Nanobody Design Against a PilZ Domain-Containing Protein

How can a binder cover greasy side chains without burying their polar neighbors unpartnered? That is the problem posed by this site on a PilZ domain-containing protein from Piscirickettsiaceae, where leucines and methionines lie among histidine, arginine and glutamate. All structures and binding effects here are computed, not measured, and may be mistaken.

Target sequence: MQNQPEQRKFDRIATERPISIQRNQTSIQGKMLDLSENGIGILSPEPVTTGEKVSVDFNLPLLNRASIQLEGIIIHVTSVRQQYLIGLQFTNLPTHMQAMIAEFIRYHHRLD

Starting nanobody (VHH) sequence: EVQLVESGGGLVQAGGSLRLSCVASGITLEDSLMAWYRQPPGNERDWVATILGEHPVYADSVKGRFTVSRDNAKNTLYLQMNSLEPEDTATYYCWDNNAKIWGQGTLVTVSS

Predicted starting complex, target first:
């Protein structure tokens, strides 16, 4: 029997929105597939390396023009038909951003 | 020069009210994710409230007692604090997530 993660900490939502992966002086334009309080699933047209530290930029529906920039580390990469399924785990997430992500997840669930 | 300046702190009796202001210069607060934090004496900064557009989120410890708001015409963020308790004693800081800056803080002391 596998242990389940704590539901309160790891609520996630499926979403399809643009996300930019920033590294050094380049960026990758990908698609966010899911979002949780601890990380993001991303579909990327270009490869990244497990263990790589990156910044990501994306918009939330409650933010008209403001983008969200968060830092994270790539924890897994899976190749699928010339694309890459990426797991990103947040690092150094400030409490105000943690609260905002949690609120967005709750808002999204209410739209069910 | 980009600055955030908090004001409105002071000494107040338990059960009292104060309104804090955070005036921005060199940046526009409209469309920014803004937050209030507080640092009790000898402790780490704790998150208090966040506002994004017109959508506020509060820490459990202040929910129902504190109200965050923004006046875009005055480029000012407010924190209305009601039903103050001695545990609310702290230096209060505002944070602008776009500019990644803190204010200098304003001290609130709540006496028994």
């Amino acid at each position: 029997m596998q242990n389940q993660p704590e539901q309160r900490k790891f609520d996630r939502i499926a979403t399809e929105r643009p996300i930019s992966i920033q590294r050094n002086q380049t960026s990758i334009q990908g698609k966010m597939l899911d979002l949780s309080e601890n990380g993001i699933g991303i579909l990327s047209p270009e490869p990244v390396t497990t263990g790589e530290k990156v910044s990501v930029d994306f918009n939330l529906p409650l933010l008209n023009r403001a983008s969200i920039q968060l830092e994270g580390i790539i924890i897994h990469v899976t190749s699928v038909r010339q694309q890459y399924l990426i797991g990103l785990q947040f690092t150094n997430l400030p409490t105000h951003m943690q609260a905002m992500i949690a609120e967005f997840i709750r808002y999204h669930h209410r739209l069910d | 020069e980009v600055q955030l300046v908090e004001s409105g702190g002071g000494l107040v009796q338990a059960g009292g009210s104060l309104r804090l202001s955070c005036v921005a210069s060199g940046i526009t607060l409209e469309d920014s994710l803004m937050a209030w934090y507080r640092q009790p004496p000898g402790n780490e900064r704790d998150w208090v409230a966040t506002i994004l557009g017109e959508h506020p989120v509060y820490a459990d410890s202040v929910k129902g007692r504190f109200t965050v708001s923004r006046d875009n015409a005055k480029n000012t963020l407010y924190l209305q604090m009601n039903s103050l308790e001695p545990e609310d004693t702290a230096t209060y800081y505002c944070w602008d997530n776009n500019a990644k800056i803190w204010g200098q803080g304003t001290l609130v002391t709540v006496s028994s």

Numbering is sequential along each chain, not by an antibody scheme. Every substitution is in the binder, and each candidate is compared with the parent, the best design so far.

Candidate 1. Q: Is W to S at position 95 expected to increase affinity for the target? A: No; a large decrease is expected. In the parent, this CDR3 tryptophan rests against the target's helical H96 and hydrogen-bonds to it. With serine, the binder cannot be placed reliably. A small hydroxyl side chain probably cannot replace the broad indole surface.

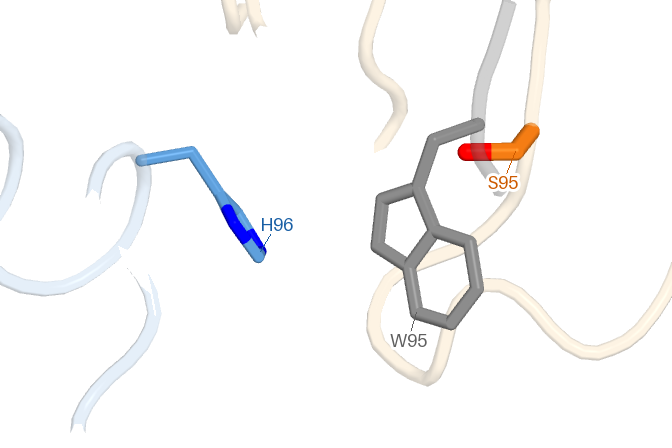
W to S at position 95 near target H96, with the old side chain gray, the new one orange and the target's residues blue. Dashes in these pictures mark polar contacts in a single prediction; a bond that most other predictions lack is treated as absent in the text.

Candidate 2. Q: True or false: relative to the parent, L to Y at position 33 would favor binding. A: False; it is predicted to disfavor binding greatly. L33, in CDR1, nestles against target H96, M97 and M100. The tyrosine variant has no dependable binding arrangement, perhaps because a rigid ring is too bulky for a space that suits leucine.

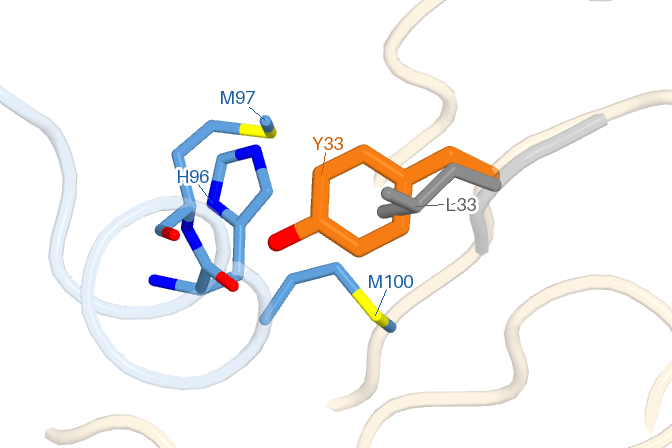
L to Y at position 33, with the variant laid onto the earlier design's pose beside target H96, M97 and M100.

Candidate 3. Q: Tell me if V to L at position 57 compromises binding. A: Yes, predicted binding is compromised. V57, in CDR2, leans on target E103, while the leucine variant's placement is uncertain. Both side chains are nonpolar, so the extra length or different branching may fit poorly against the helix.

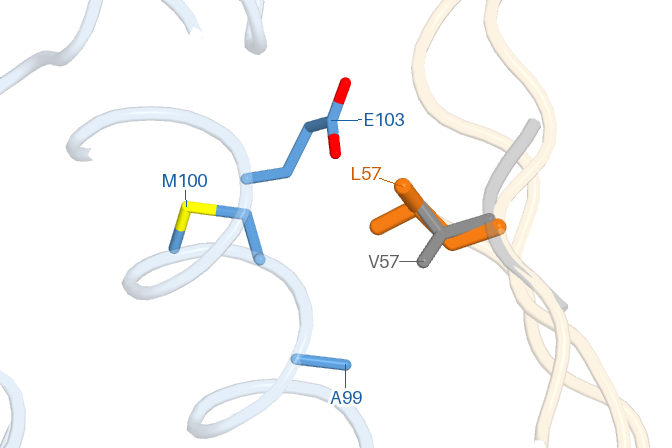
V to L at position 57 near target A99, M100 and E103.

Candidate 4. Q: Is the variant with L to M at position 52 and N to E at position 97 a stronger binder? A: Yes, it is predicted to be stronger, and it becomes the parent. In CDR2, M52 keeps leucine's contacts with target L63 and M100 but trades L62 for E103. In CDR3, E97 keeps asparagine's hydrogen bond to target H96 and also lies against M97. Glutamate's longer reach may help, but the effects cannot be separated.

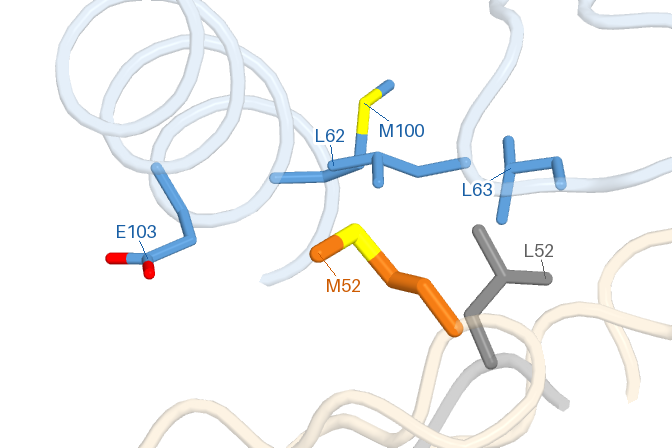
L to M at position 52 near target L62, L63, M100 and E103.

Candidate 5. Q: Are I to P at position 51 and M to L at position 52 expected to increase affinity? A: Yes, an increase is expected, and both carry forward. Neither residue at 51 touches the target consistently, and L52 meets target L63, M100 and E103 as methionine does. Binder H55 gains contact with target Y107, and binder N98 bonds to the backbone of target S67. Hydrogen bonds from binder Y37 to the H96 backbone and from H55 to E103 disappear. Proline might stiffen CDR2, though the contacts do not settle the cause.

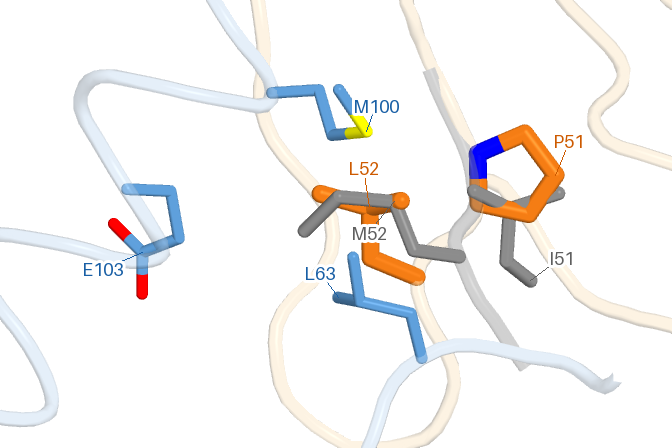
M to L at position 52 and I to P at position 51, with target L63, M100 and E103.

Candidate 6. Q: True or false: D to K at position 31 would favor binding. A: False; a large loss is predicted. D31, in CDR1, forms a salt bridge with R65 in the target's loop. Lysine still touches R65, but puts one positive charge beside another. Repulsion in place of attraction is the likely cause.

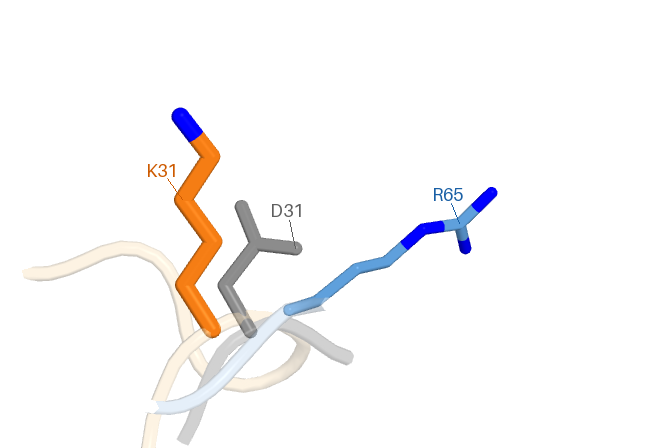
D to K at position 31 beside target R65.

Candidate 7. Q: Tell me if G to F at position 53, with E to V at position 97, compromises binding. A: Yes, severely, by prediction. The parent's G53 makes no lasting contact, while E97 hydrogen-bonds to target H96 and lies against H96 and M97. The variant cannot be positioned with confidence. Valine's side chain cannot hydrogen-bond, and phenylalanine may crowd CDR2; either could be responsible.

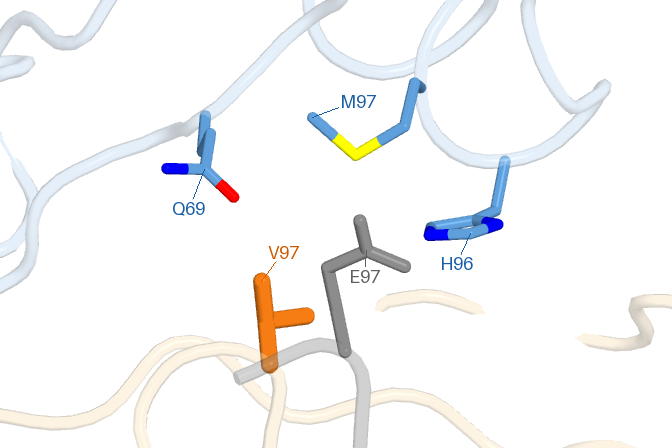
E to V at position 97 near target Q69, H96 and M97.

Candidate 8. Q: Is the variant with E to S at position 30 and E to Y at position 97 a stronger binder? A: No, it is predicted to be much weaker. E30, in CDR1, only grazes target N64 and R65, whereas E97 is bonded to H96. No trustworthy arrangement emerges for the variant. Tyrosine may fit poorly in glutamate's place, but the pair also removes negative charge at both positions.

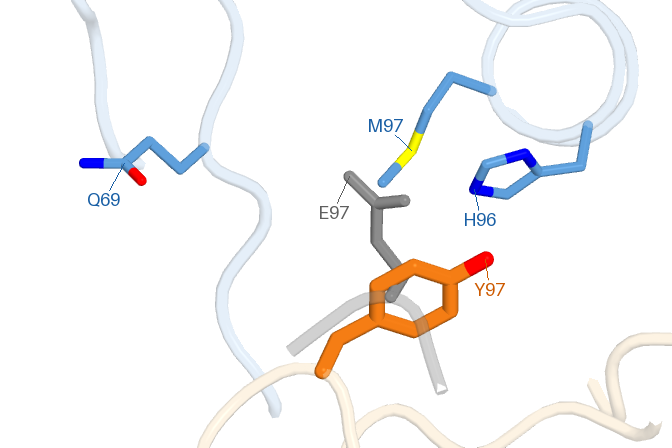
E to Y at position 97 near target Q69, H96 and M97.

Candidate 9. Q: Are E to D at position 30 and S to F at position 32 expected to increase affinity? A: No; a decrease is expected. D30 loses glutamate's faint contact with target N64 and R65. F32 settles against target L63, whereas serine only brushes A66. Binder Y37 regains its bond to the H96 backbone, but the binder's D31–R65 salt bridge and N98–S67 bond vanish. The new greasy contact apparently fails to repay these polar losses.

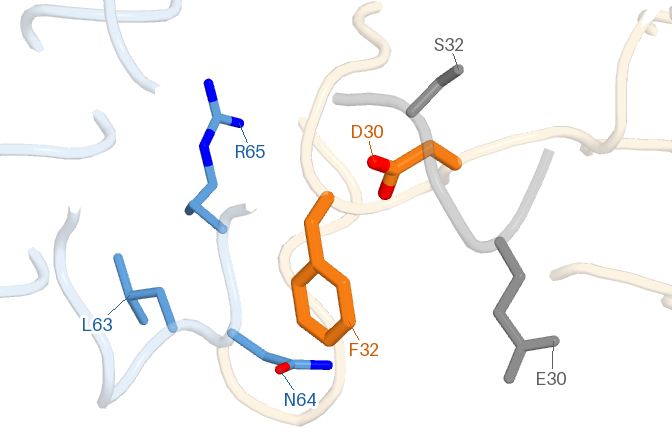
E to D at position 30 and S to F at position 32 near target L63, N64 and R65, with the old binder laid onto the new pose.

Candidate 10. Q: True or false: N to Y at position 98 would favor binding. A: False; it is predicted to disfavor binding. N98, in CDR3, hydrogen-bonds to the backbone of target S67, while tyrosine finds no stable partner. Binder L33 gains contact with M100, and binder L52 loses L63. A compact amide seems better suited to this stretch of backbone than a large ring.

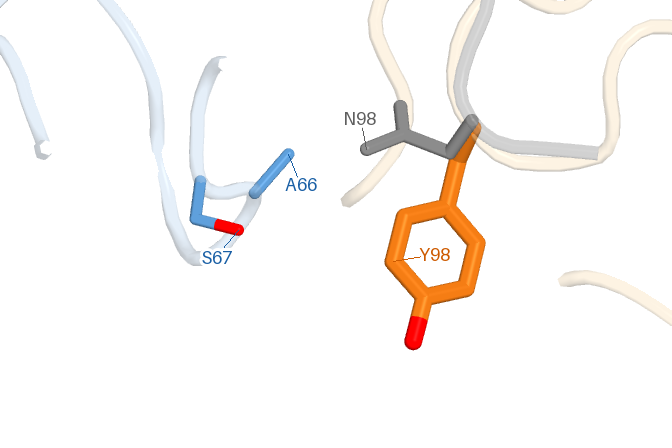
N to Y at position 98 near target A66 and S67.

Candidate 11. Q: Tell me if D to N at position 31, with E to N at position 97, compromises binding. A: Yes, predicted binding is badly compromised. N31 touches target R65 but has no charge for a salt bridge. N97 gives up glutamate's hold on H96 and M97 and merely skims target Q69. Binder W95 also loses both its bond and its packing with H96. Both acids may matter, though their shares are unknown.

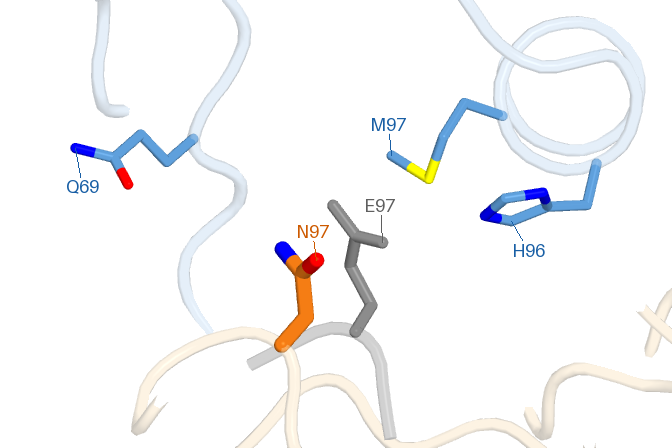
E to N at position 97 near target Q69, H96 and M97.

Candidate 12. Q: Is the variant with E to S at position 30 and E to H at position 97 a stronger binder? A: No, it is predicted to be weaker. S30 bonds to target N64 through its own backbone, replacing a glancing contact. H97 keeps glutamate's contacts with H96 and M97 and adds a bond to the Q69 backbone, while binder H55 bonds to E103 again. These contacts do not explain the decline; lost negative charge is one possibility.

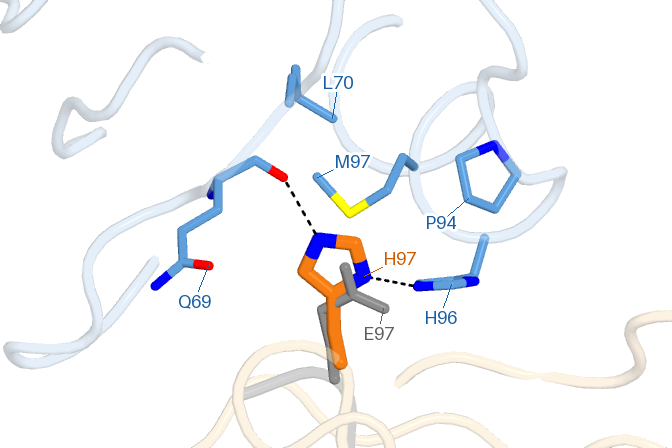
E to H at position 97 near target Q69, L70, P94, H96 and M97.

Candidate 13. Q: Is A to S at position 35 expected to increase affinity? A: No; a large decrease is expected. The methyl group of A35, in CDR1, sits against target H96, which serine hardly reaches. Binder Y37 and W95 lose their packing with H96, and W95 loses its hydrogen bond. New contacts from binder L33 to M100 and H55 to E103 do not compensate. A hydroxyl probably disturbs the snug lining around the histidine.

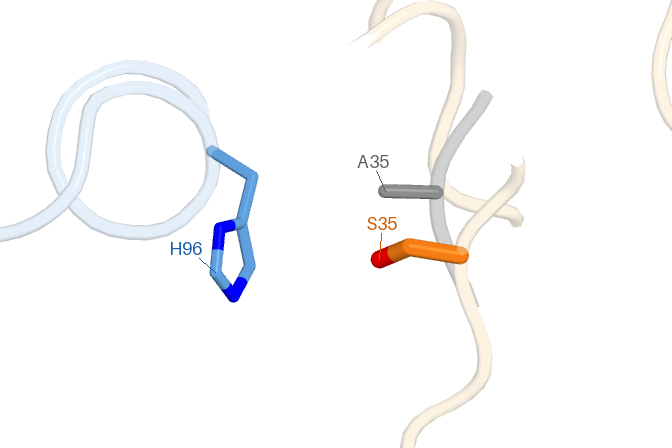
A to S at position 35 beside target H96.

Candidate 14. Q: True or false: S to Q at position 32, with E to Y at position 97, would favor binding. A: False; it is predicted to disfavor binding strongly. Q32 loses serine's light touch on target A66. Y97 lacks glutamate's bond to H96 and only brushes A66, S67, H96 and M97. Binder L33 and T50 gain contact with M100, and L52 with L62, but A35 and Y37 stop pressing on H96 and W95 loses its bond there. Loosening around H96 plausibly outweighs the gains, though neither substitution is tested alone.

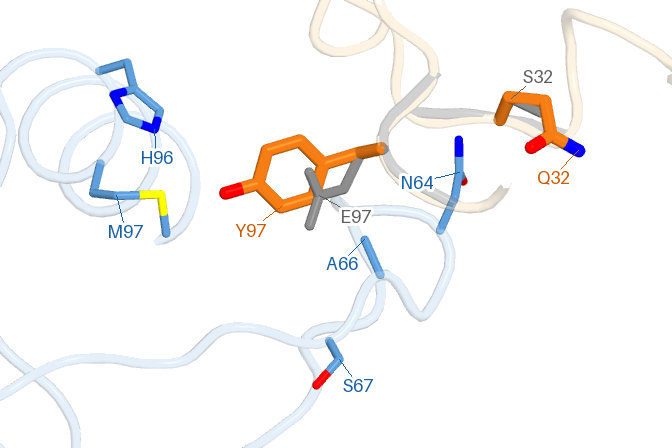
E to Y at position 97 and S to Q at position 32 near target N64, A66, S67, H96 and M97, with the old binder laid onto the new pose.

Candidate 15. Q: Tell me if G to K at position 53 compromises binding. A: It doesn't; it is predicted to strengthen it, and this candidate becomes the parent. Where glycine has no regular contact, K53 lies against target L62 and forms a backbone-to-backbone hydrogen bond with it. Binder E30 now bonds to N64, binder L52 shifts from L63 to L62, and binder H55 leaves Y107. With no salt bridge seen for lysine, its flexible carbon chain and backbone position may be what helps.

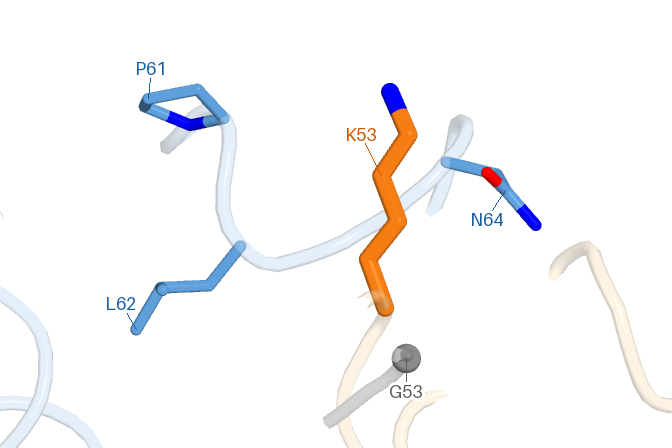
G to K at position 53 near target P61, L62 and N64.

Candidate 16. Q: Is the variant with E to R at position 30 and L to F at position 33 a stronger binder? A: No, it is predicted to be far weaker. In the parent, E30 touches and hydrogen-bonds to target N64, and L33 fits against L63, M97 and M100. The variant's placement is unresolved. Phenylalanine may crowd position 33, as tyrosine seems to, while arginine could repel target R65.

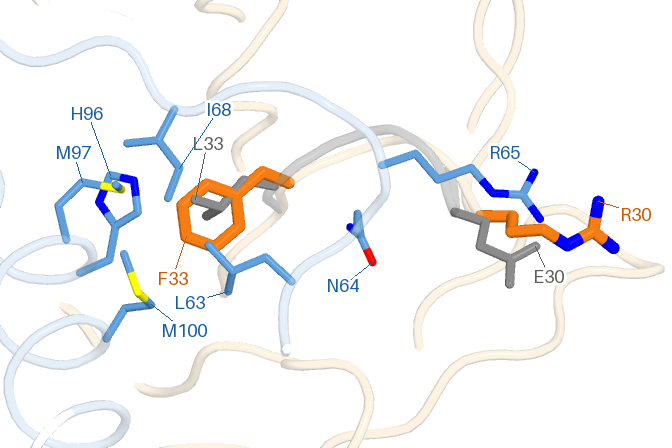
L to F at position 33 and E to R at position 30 near target L63, N64, R65, I68, H96, M97 and M100.

Candidate 17. Q: Are K to G at position 53 and H to F at position 55 expected to increase affinity? A: No; a decrease is expected. G53 loses lysine's bond and packing with target L62 and just grazes L63. F55, in CDR2, rests on target L63, E103 and Y107, whereas histidine only skims E103 and R110. Binder E30 moves from N64 to R65, and binder L33 from L63 to N64. Undoing the helpful lysine may explain the decline, so phenylalanine's own effect remains open.

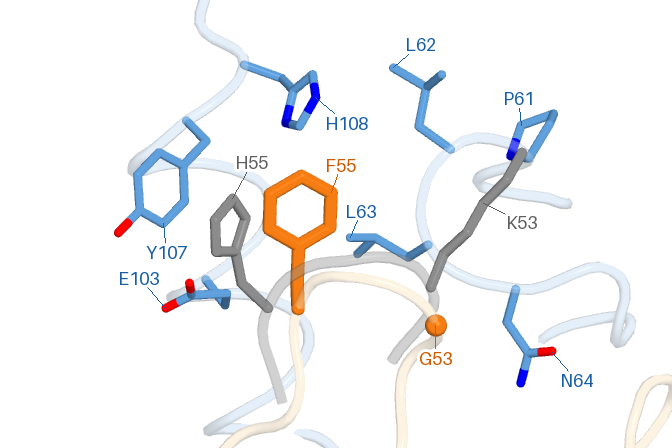
H to F at position 55 and K to G at position 53 near target P61, L62, L63, N64, E103, Y107 and H108.

The best design overall is candidate 15, which carries I to P at position 51, G to K at position 53 and N to E at position 97. It is predicted to bind far better than the starting design, with moderate confidence in the modelled interface.

Final sequence: EVQLVESGGGLVQAGGSLRLSCVASGITLEDSLMAWYRQPPGNERDWVATPLKEHPVYADSVKGRFTVSRDNAKNTLYLQMNSLEPEDTATYYCWDENAKIWGQGTLVTVSS

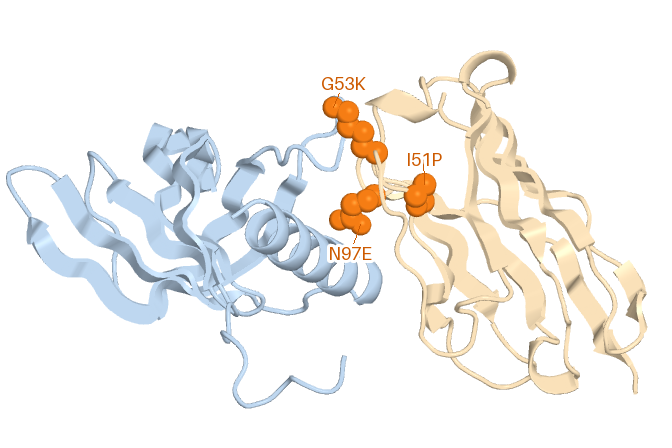
The whole final complex, with the target pale blue, the binder pale orange and side chains that differ from the start as orange spheres.

What does this target want from a binder? The predictions favor a close enclosure around target H96, built from the binder's small nonpolar A35, aromatic Y37, W47 and W95, and hydrogen-bonding E97. Every candidate that replaces E97 fares worse, although each carries another substitution too. Beside this enclosure, they favor aliphatic side chains: binder L33 against target L63, M97 and M100, L52 against L62, M100 and E103, and the compact V57 against A99 and E103.

Along the target's loop, the predictions favor binder D31 as an acid for R65, N98 as a small amide for the S67 backbone, and K53 alongside L62. Binder E30 supports this edge by bonding to N64, while P51 may help indirectly. They argue against rings at binder positions 33 and 98, serine at 35 or 95, leucine at 57 and positive charge at 31. New contacts elsewhere are not predicted to make up for loosening the hold on target H96 or R65.